Variants of a minibinder against a bacterial deazaflavin-dependent nitroreductase

The target was a bacterial deazaflavin-dependent nitroreductase.

Target sequence: MPKPPPPDSPFWKVFGVMTKLNTAAFRATRGKVGGRFGKADILLLHHVGAKSGKSRVAPLIYLPDGDDLVLVASKGGSDRHPGWFHNLRANPDTEVELRGERRRVHARVATDEERERYWPRLVAIYKPYDDYQGYTQRRIPLVVLEPRV

Starting binder sequence: SKFLKKFNAAFKLMVKIAKLGGTYDETMPNDSEYFFDMPVFYGGKPPGSDDEDKYEISEEEFEELVKKYLNQ

In silico complex, binder last:
């Protein structure tokens, strides 16, 4: 199966620039620009580096389920979890930005039962998630973002 | 506008570099709207990296990449 560009490729430096531009457009337009990826809606996840303590923002596909928001820790099918997943495990109380508002959330890992119910819905909004699970032996975790006070 | 020019240049760079490196394929988003959202796949950095600052570049470095890949 195809793989992402190598870590030393200049692709990733340009990708960083694109991510910053997308985040700026998302904020300036209250999510009208940069808020979709195909059929999927995008949120901005705030997360704090577990080692660095630095505040970060990651644009991610989400699945709404009532007041809950579900994220996929796929990292494009990598054998390693994404940094934001580790950061949320260390600091689960955070905020997201979506559709022009900030929401306070608490992150938890979905149970196996929840994952089985959510996975088909996530693939329906972004079909490549099935391919990503096939690229790795790790079971790609889901994160449920619950509203918090 | 400066924003749109930089956005378009970054998009073209990503496509060009991925094609030259042989990593662009049918499983990646193939149109401008979907390719722009590649951060969702990788969280803005390559697989296996936890270094959130490693891939930041200056405006001068970005313009050098534009010249190298898009003006050839």
């Amino acid at each position: 199966m195809p793989k992402p560009p190598p870590p030393d490729s200049p692709f990733w430096k340009v990708f960083g620039v694109m991510t910053k531009l997308n985040t700026a457009a998302f904020r300036a337009t209250r999510g009208k620009v940069g808020g979709r990826f195909g059929k999927a809606d995008i949120l901005l996840l705030h997360h704090v580096g577990a080692k660095s303590g630095k505040s970060r923002v990651a644009p991610l596909i989400y699945l709404p389920d009532g007041d809950d928001l579900v994220l996929v820790a796929s990292k494009g099918g990598s054998d390693r979890h994404p940094g934001w997943f580790h950061n949320l495990r260390a600091n689960p109380d955070t905020e997201v930005e979506l559709r022009g508002e900030r929401r306070r959330v608490h992150a938890r890992v979905a149970t196996d039962e929840e994952r089985e119910r959510y996975w088909p819905r996530l693939v329906a909004i972004y079909k490549p998630y099935d391919d990503y699970q096939g690229y790795t032996q790790r079971r790609i975790p889901l994160v449920v973002l619950e509203p918090r006070v | 506008s400066k924003f749109l020019k930089k956005f378009n240049a970054a998009f073209k760079l990503m496509v060009k570099i991925a094609k030259l490196g042989g990593t662009y394929d049918e499983t990646m988003p193939n149109d401008s709207e979907y390719f722009f959202d590649m951060p969702v796949f990788y969280g803005g950095k390559p697989p296996g990296s936890d270094d959130e600052d490693k891939y930041e570049i200056s405006e001068e470095e970005f313009e050098e990449l534009v010249k190298k890949y898009l003006n050839q």

All structures here were computed, and every verdict on binding came from a prediction rather than a measurement.

1. Binder mutant M14→W/M38→P scored below the starting design, which served as the first reference. M14 in helix 1 had nestled among target F11, V14, F15 and M18, and M38 in helix 2 had met target F15. The mutant could not be placed reliably. Tryptophan may have crowded the patch, or proline may have distorted the helix.

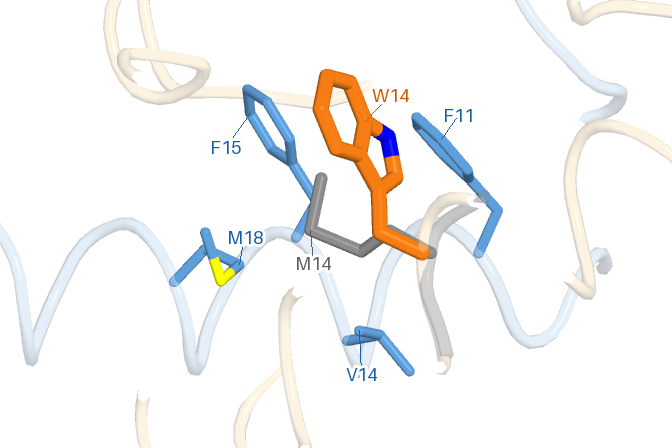
M14→W beside target F11, V14, F15 and M18, with the old side chain gray, the new one orange and target residues blue. Throughout, dashed lines are the polar contacts of just the one model drawn; the text follows the consensus of the predictions, so the two can differ.

2. F36→W/M38→L left predicted binding about the same, and the reference was kept. In helix 2, F36 had only grazed the target, whereas W36 rested on target F37. L38 still met target F15 and also reached target F11. These added hydrophobic contacts brought no net advantage.

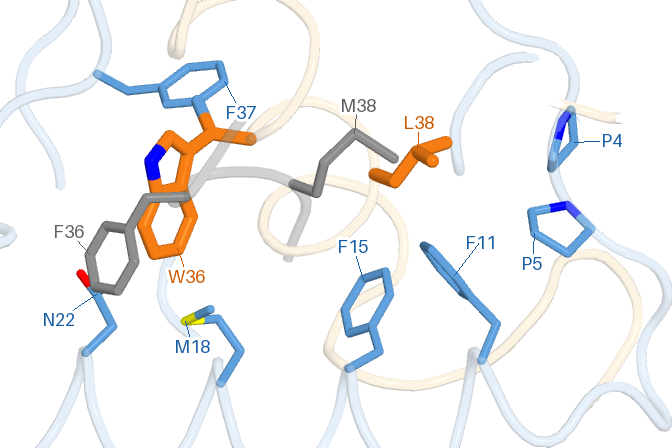
M38→L and F36→W near target F11, F15, M18 and F37.

3. M38→V/E52→D scored level with the reference and was not adopted. Valine kept the contact with target F15, and the shorter aspartate in the binder's loop preserved the salt bridge to target R56. Each edit conserved the chemistry of its position, which probably explained the tie.

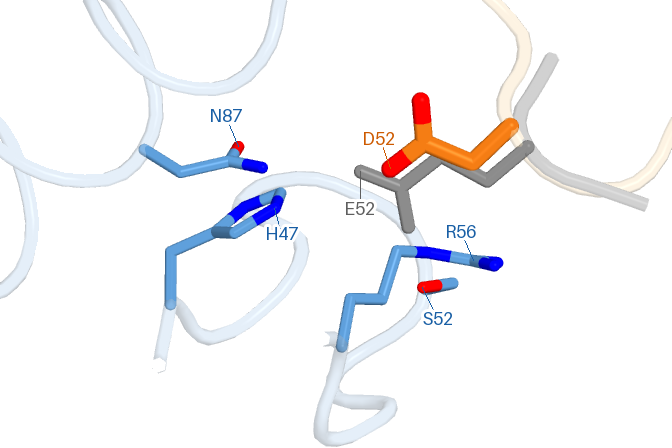
E52→D with target H47, S52, R56 and N87.

4. With D53→Y/Y55→W, predicted binding was weaker. Loop residue D53 had formed salt bridges with target K54 and R56, while Y55 had lain against target W12 and K13 and hydrogen-bonded to the backbone of target P7. No dependable pose emerged, so the lost charge and the larger ring both remained possible causes.

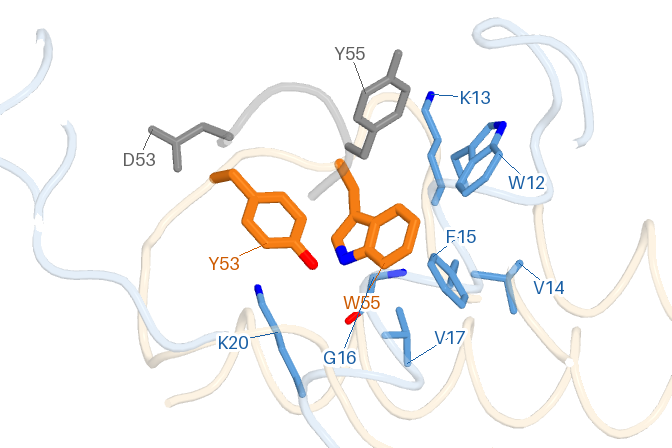
Y55→W and D53→Y, laid onto the earlier design's pose, near target W12, K13, V17 and K20.

5. The loop mutant D50→T/E52→Y scored below the reference. D50 had only brushed target G83, but E52 had paired with target R56. The mutant's placement was uncertain, though removing two acids plausibly reduced the loop's attraction to this basic part of the target.

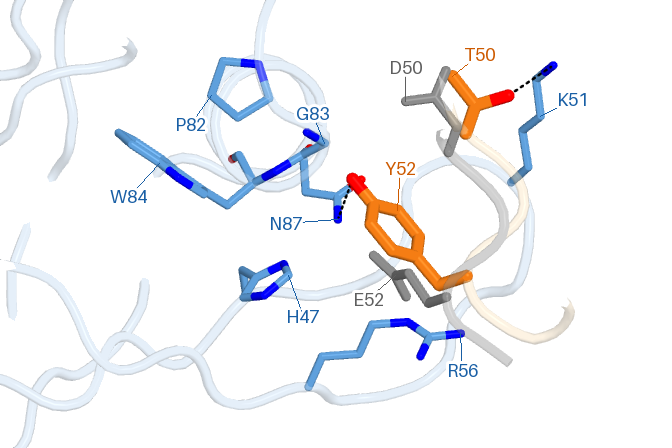
E52→Y and D50→T near target K51, R56, P82 and G83.

6. M14→Y/F41→E gave weaker predicted binding. M14 had occupied the hydrophobic patch around target F15, and F41 in helix 2 had leaned on target Y126 and Y132. With no trustworthy model of the new contacts, either a rigid ring at 14 or a charge beside the tyrosines could have been responsible.

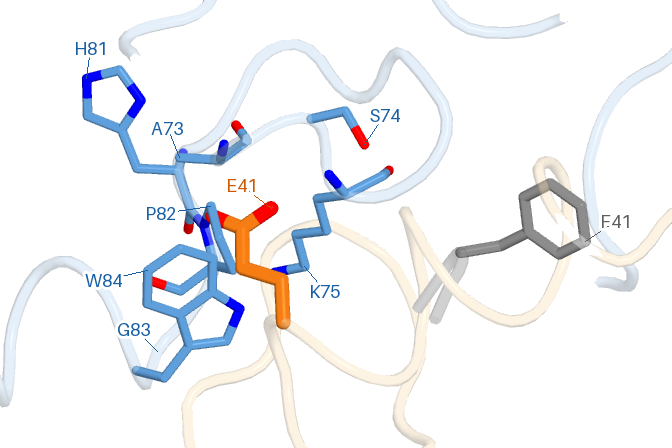
F41→E, laid onto the earlier design's pose, near target S74, K75, H81 and W84.

7. S32→Y/P39→I scored above the reference and replaced it. In helix 2, S32 had lacked a steady partner, while Y32 lightly touched target N22 and G34. I39 kept proline's contacts with target F15 and P59, though not with target T19. Replacing proline restores a backbone hydrogen-bond donor and may have steadied the helix, but neither edit was tested alone.

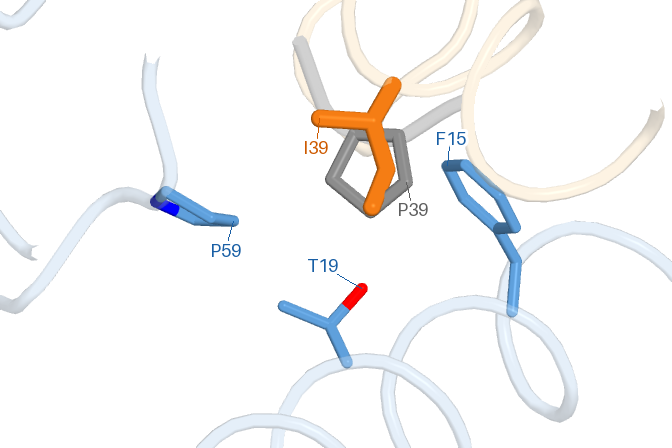
P39→I with target F15, T19 and P59.

8. For F7→L/A10→I, predicted binding was far weaker than for the new reference. Both helix 1 residues had rested on target M18, with F7 also reaching target L21. The mutant found no reliable pose. Shrinking one side chain while enlarging its neighbor on the same face may have spoiled the fit between the helices.

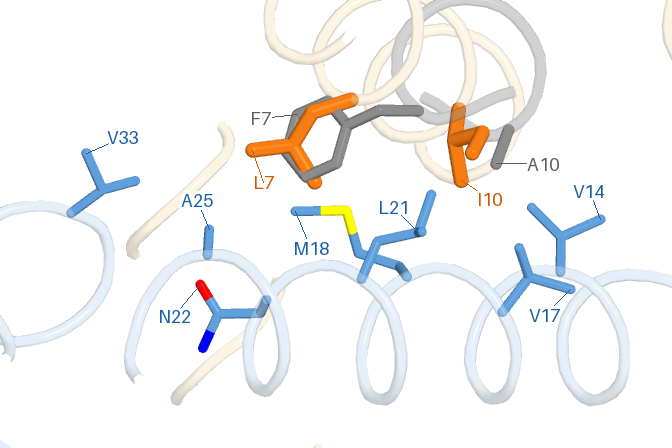
A10→I and F7→L facing target V14, V17, M18 and L21.

9. Y42→W/Y55→D made little difference to predicted binding, so the reference stood. In helix 2, W42 kept the contacts with target P4 and W12 and added target K75, but lost tyrosine's hydrogen bond to the backbone of target P2. D55 gave up the packing against target W12 and K13. Either that packing was dispensable or other gains offset its loss.

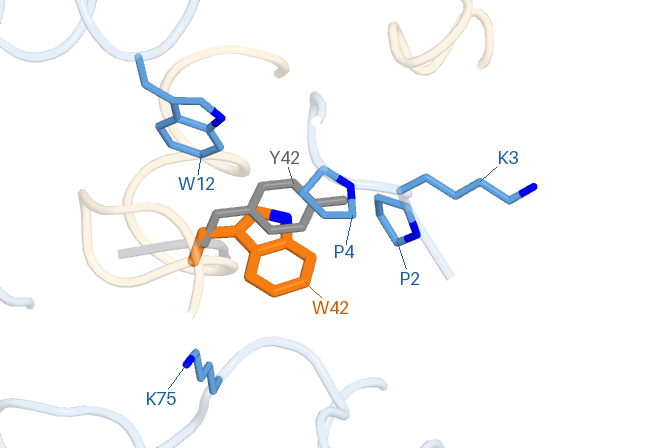
Y42→W among target P2, P4, W12 and K75.

10. E52→G/Y69→A scored far below the reference. The edits removed the acid that had paired with target R56 and the helix 3 ring that had covered target P10, and the complex could not be modelled with confidence. Losing two separate anchors was a likely cause, perhaps compounded by glycine loosening the loop.

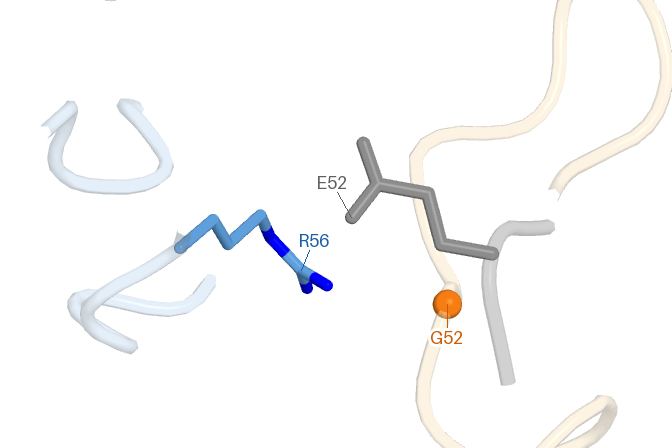
E52→G beside target R56.

11. Predicted binding was essentially unchanged by D37→L/D53→E, which was not carried forward. In helix 2, position 37 traded a hydrogen bond to target Y126 for contact with target P2. E53 kept the charge but not the salt bridges to target K54 and R56, suggesting that those bridges were not essential here.

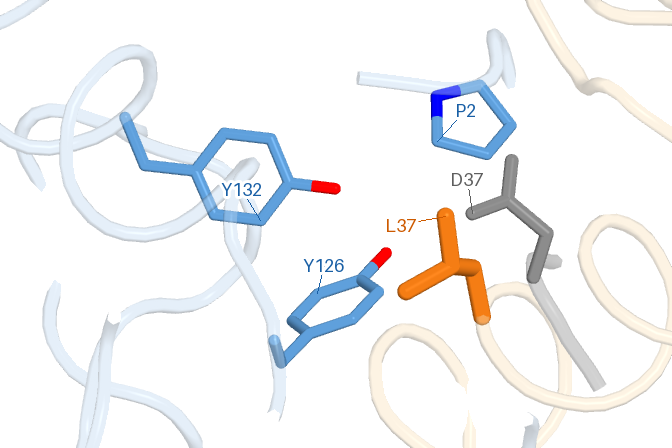
D37→L with target P2, Y126 and Y132.

12. Mutant M38→Y/F41→P scored below the reference. Y38 left target F11 and F15 for target P2. P41 touched target Y126 and Y132 but lost the backbone hydrogen bond that F41 had made with target G76. Both the vacated hydrophobic site and proline's constraints on the backbone could have contributed.

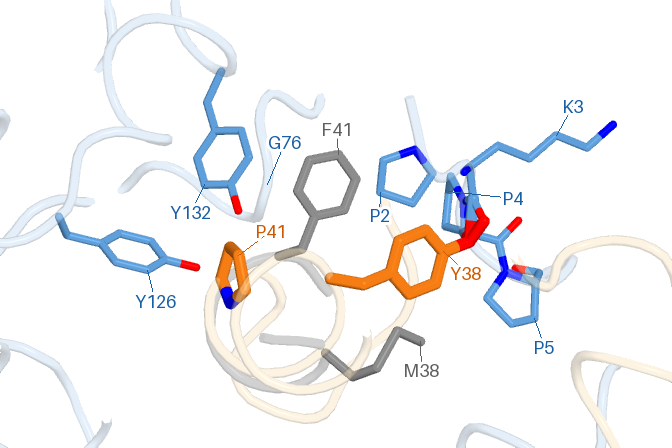
F41→P and M38→Y near target P2, G76, Y126 and Y132.

13. F11→D/Y69→F scored on a par with the reference and was set aside. In helix 1, the binder's F11 had lain against target M18, which aspartate scarcely reached. F69 covered target P10 as tyrosine had, so a ring without the hydroxyl appeared sufficient there.

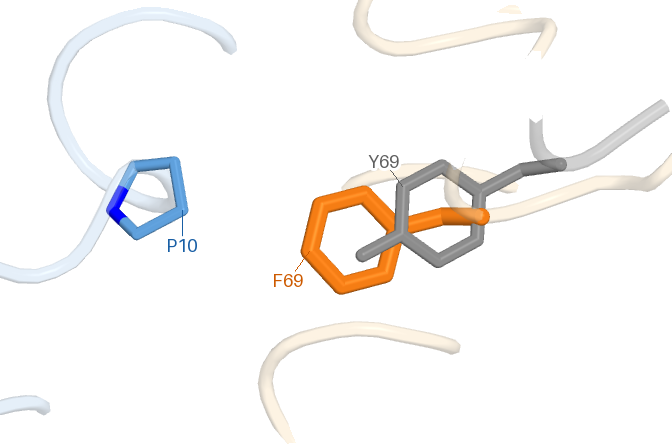
Y69→F beside target P10.

14. With F36→L/I39→S, predicted binding held steady, and the reference remained. Leucine took over phenylalanine's contacts with target F37 and I42. Serine only skimmed target F15 and P59, where isoleucine had packed, which suggested that hydrophobic bulk at 39 was not required.

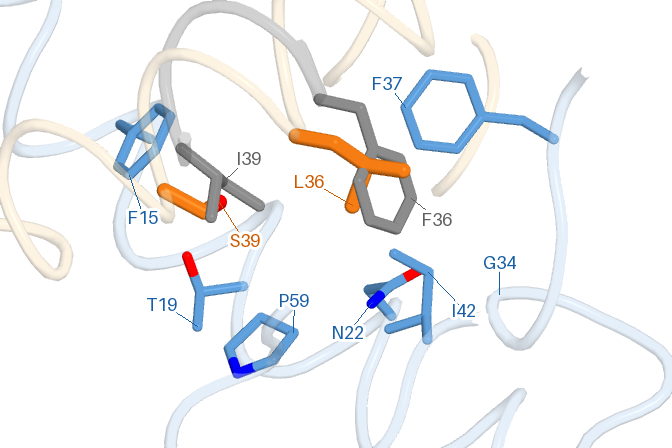
F36→L and I39→S near target F15, F37, I42 and P59.

15. G21→D/F41→Q made predicted binding far stronger, and this mutant became the reference. Glycine in helix 1 had made no lasting contact, whereas D21 touched target P6 and hydrogen-bonded to target S9. Q41 stayed against target G76 and Y132, as F41 had, and hydrogen-bonded to target S74 and the backbone of target K75 and G76. An uncharged amide can both donate and accept hydrogen bonds, which probably suited this target loop, although the two edits' shares could not be separated.

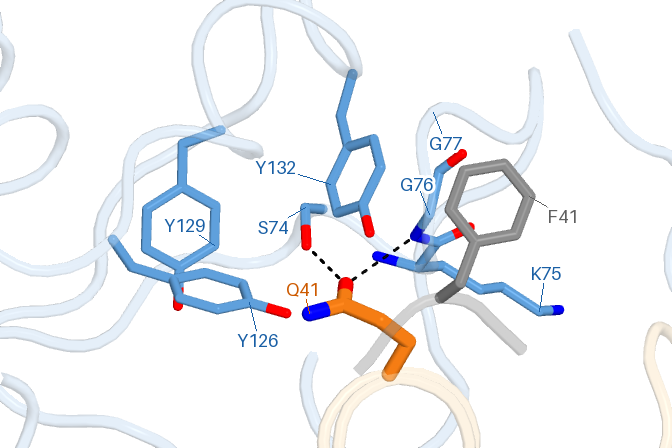
F41→Q with target S74, K75, G76 and Y132.

16. F11→L/F36→L scored above the reference and was carried forward. L11 settled against target M18, which the binder's F11 had by then only grazed, and L36 kept the contact with target F37. Nearby, the binder's Y32 gained hydrogen bonds to target N22 and the backbone of target G34, although Q41 lost its bond to target S74. The smaller leucines may have let both helices seat better.

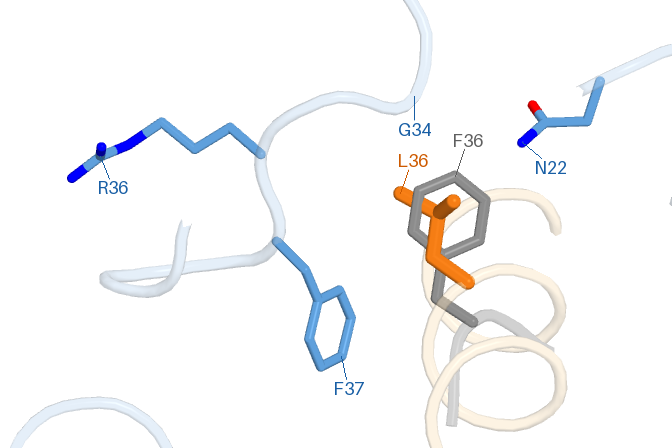
F36→L near target N22, G34, R36 and F37.

17. After N8→L/L36→F, predicted binding was far weaker. Position 8 in helix 1 had no steady target contact before or after, and position 36 met target F37 either way, so the direct contacts did not explain the drop. Elsewhere, the binder's Y32 lost its bond to target G34 and its F35 lost touch with target T19, hinting at a shift in seating.

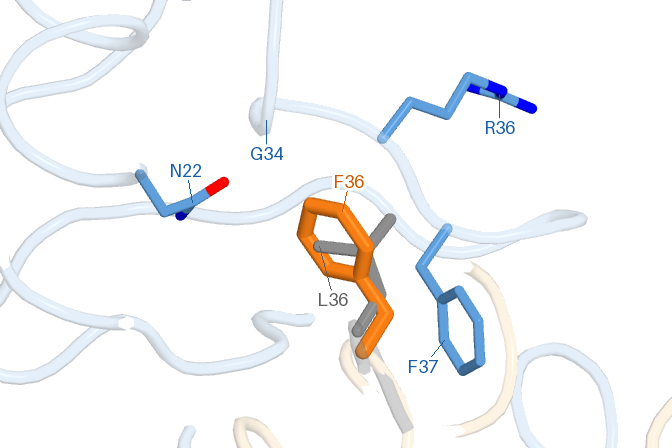
L36→F near target N22, G34, R36 and F37.

18. M38→F/V40→L scored below the reference. F38 retained target F11, W12 and F15 and also reached target P2, P4 and P5. Its helix 2 neighbor L40 kept target I42 and I61 but exchanged target Y126 for F37. The broader contact did not account for the result, though the larger side chains may have strained the fit.

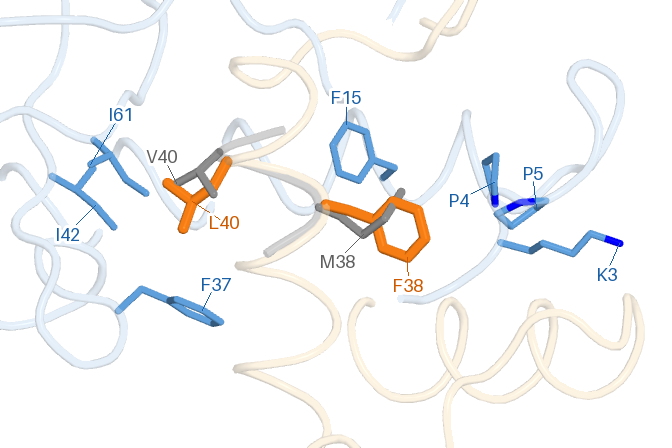
M38→F and V40→L among target P4, F15, F37, I42 and I61.

19. The loop edits G44→L/E56→W gave far weaker predicted binding, leaving the reference in place. L44 pressed on target T19, which glycine had hardly touched, while W56 forfeited the salt bridge to target K20. The cost may have come from that lost charge pair or from losing a backbone shape that glycine allowed.

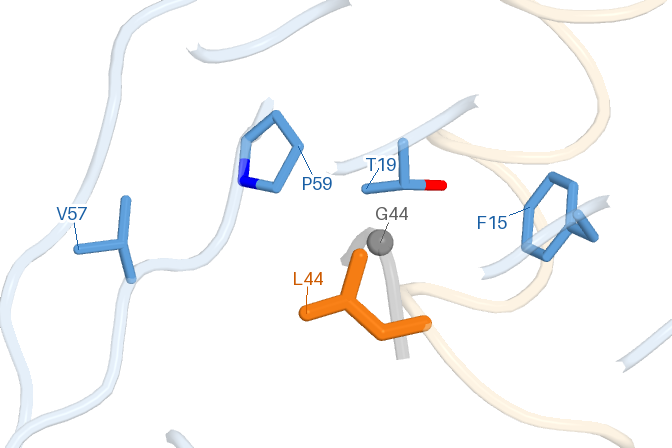
G44→L with target F15, T19, V57 and P59.

The best design overall was mutant 16, which scored far above the start and had a confidently predicted interface. It carried F11→L/G21→D/S32→Y/F36→L/P39→I/F41→Q.

Final binder sequence: SKFLKKFNAALKLMVKIAKLDGTYDETMPNDYEYFLDMIVQYGGKPPGSDDEDKYEISEEEFEELVKKYLNQ

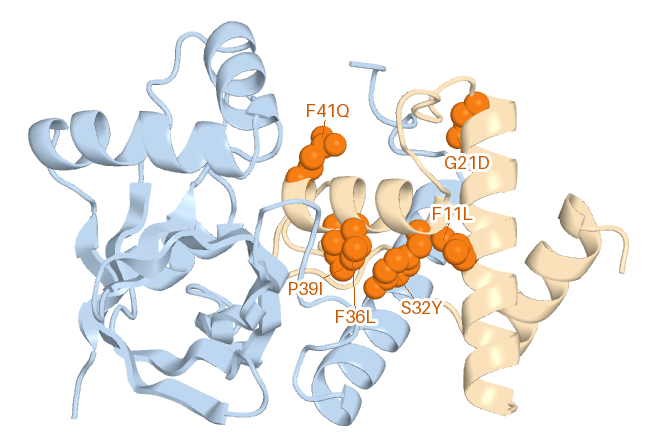
The final complex, with the target pale blue, the binder pale orange and side chains that differ from the start as orange spheres.

The predictions favored a binder that covered the target's hydrophobic helix, from P10 to A25, with well-fitted nonpolar side chains. The binder's F3, F7, A10, L11, M14, I17, F35 and M38 supplied much of this surface, with an aromatic ring at 69 over target P10. Binder L36 and V40 extended it to target F37, I42 and I61. Methionine, leucine and valine all appeared acceptable at 38, and position 39 tolerated serine as well as isoleucine.

Around this core, the predictions favored polar partners: binder D21 for target S9, Y32 for target N22 and G34, and a neutral Q41 for the target loop around G76. They also favored keeping acids at binder positions 52 and 56, which had paired with target R56 and K20, although in the final model it was D53 that bridged to R56.

Because edits came in pairs, the features to avoid were only inferred. Lower-scoring mutants put aromatic rings at binder position 14 or 38, proline at 38 or 41, or glutamate at 41. Others reshaped the F7 and A10 pair, restored F36 alongside L8, or replaced the loop's acids with uncharged residues.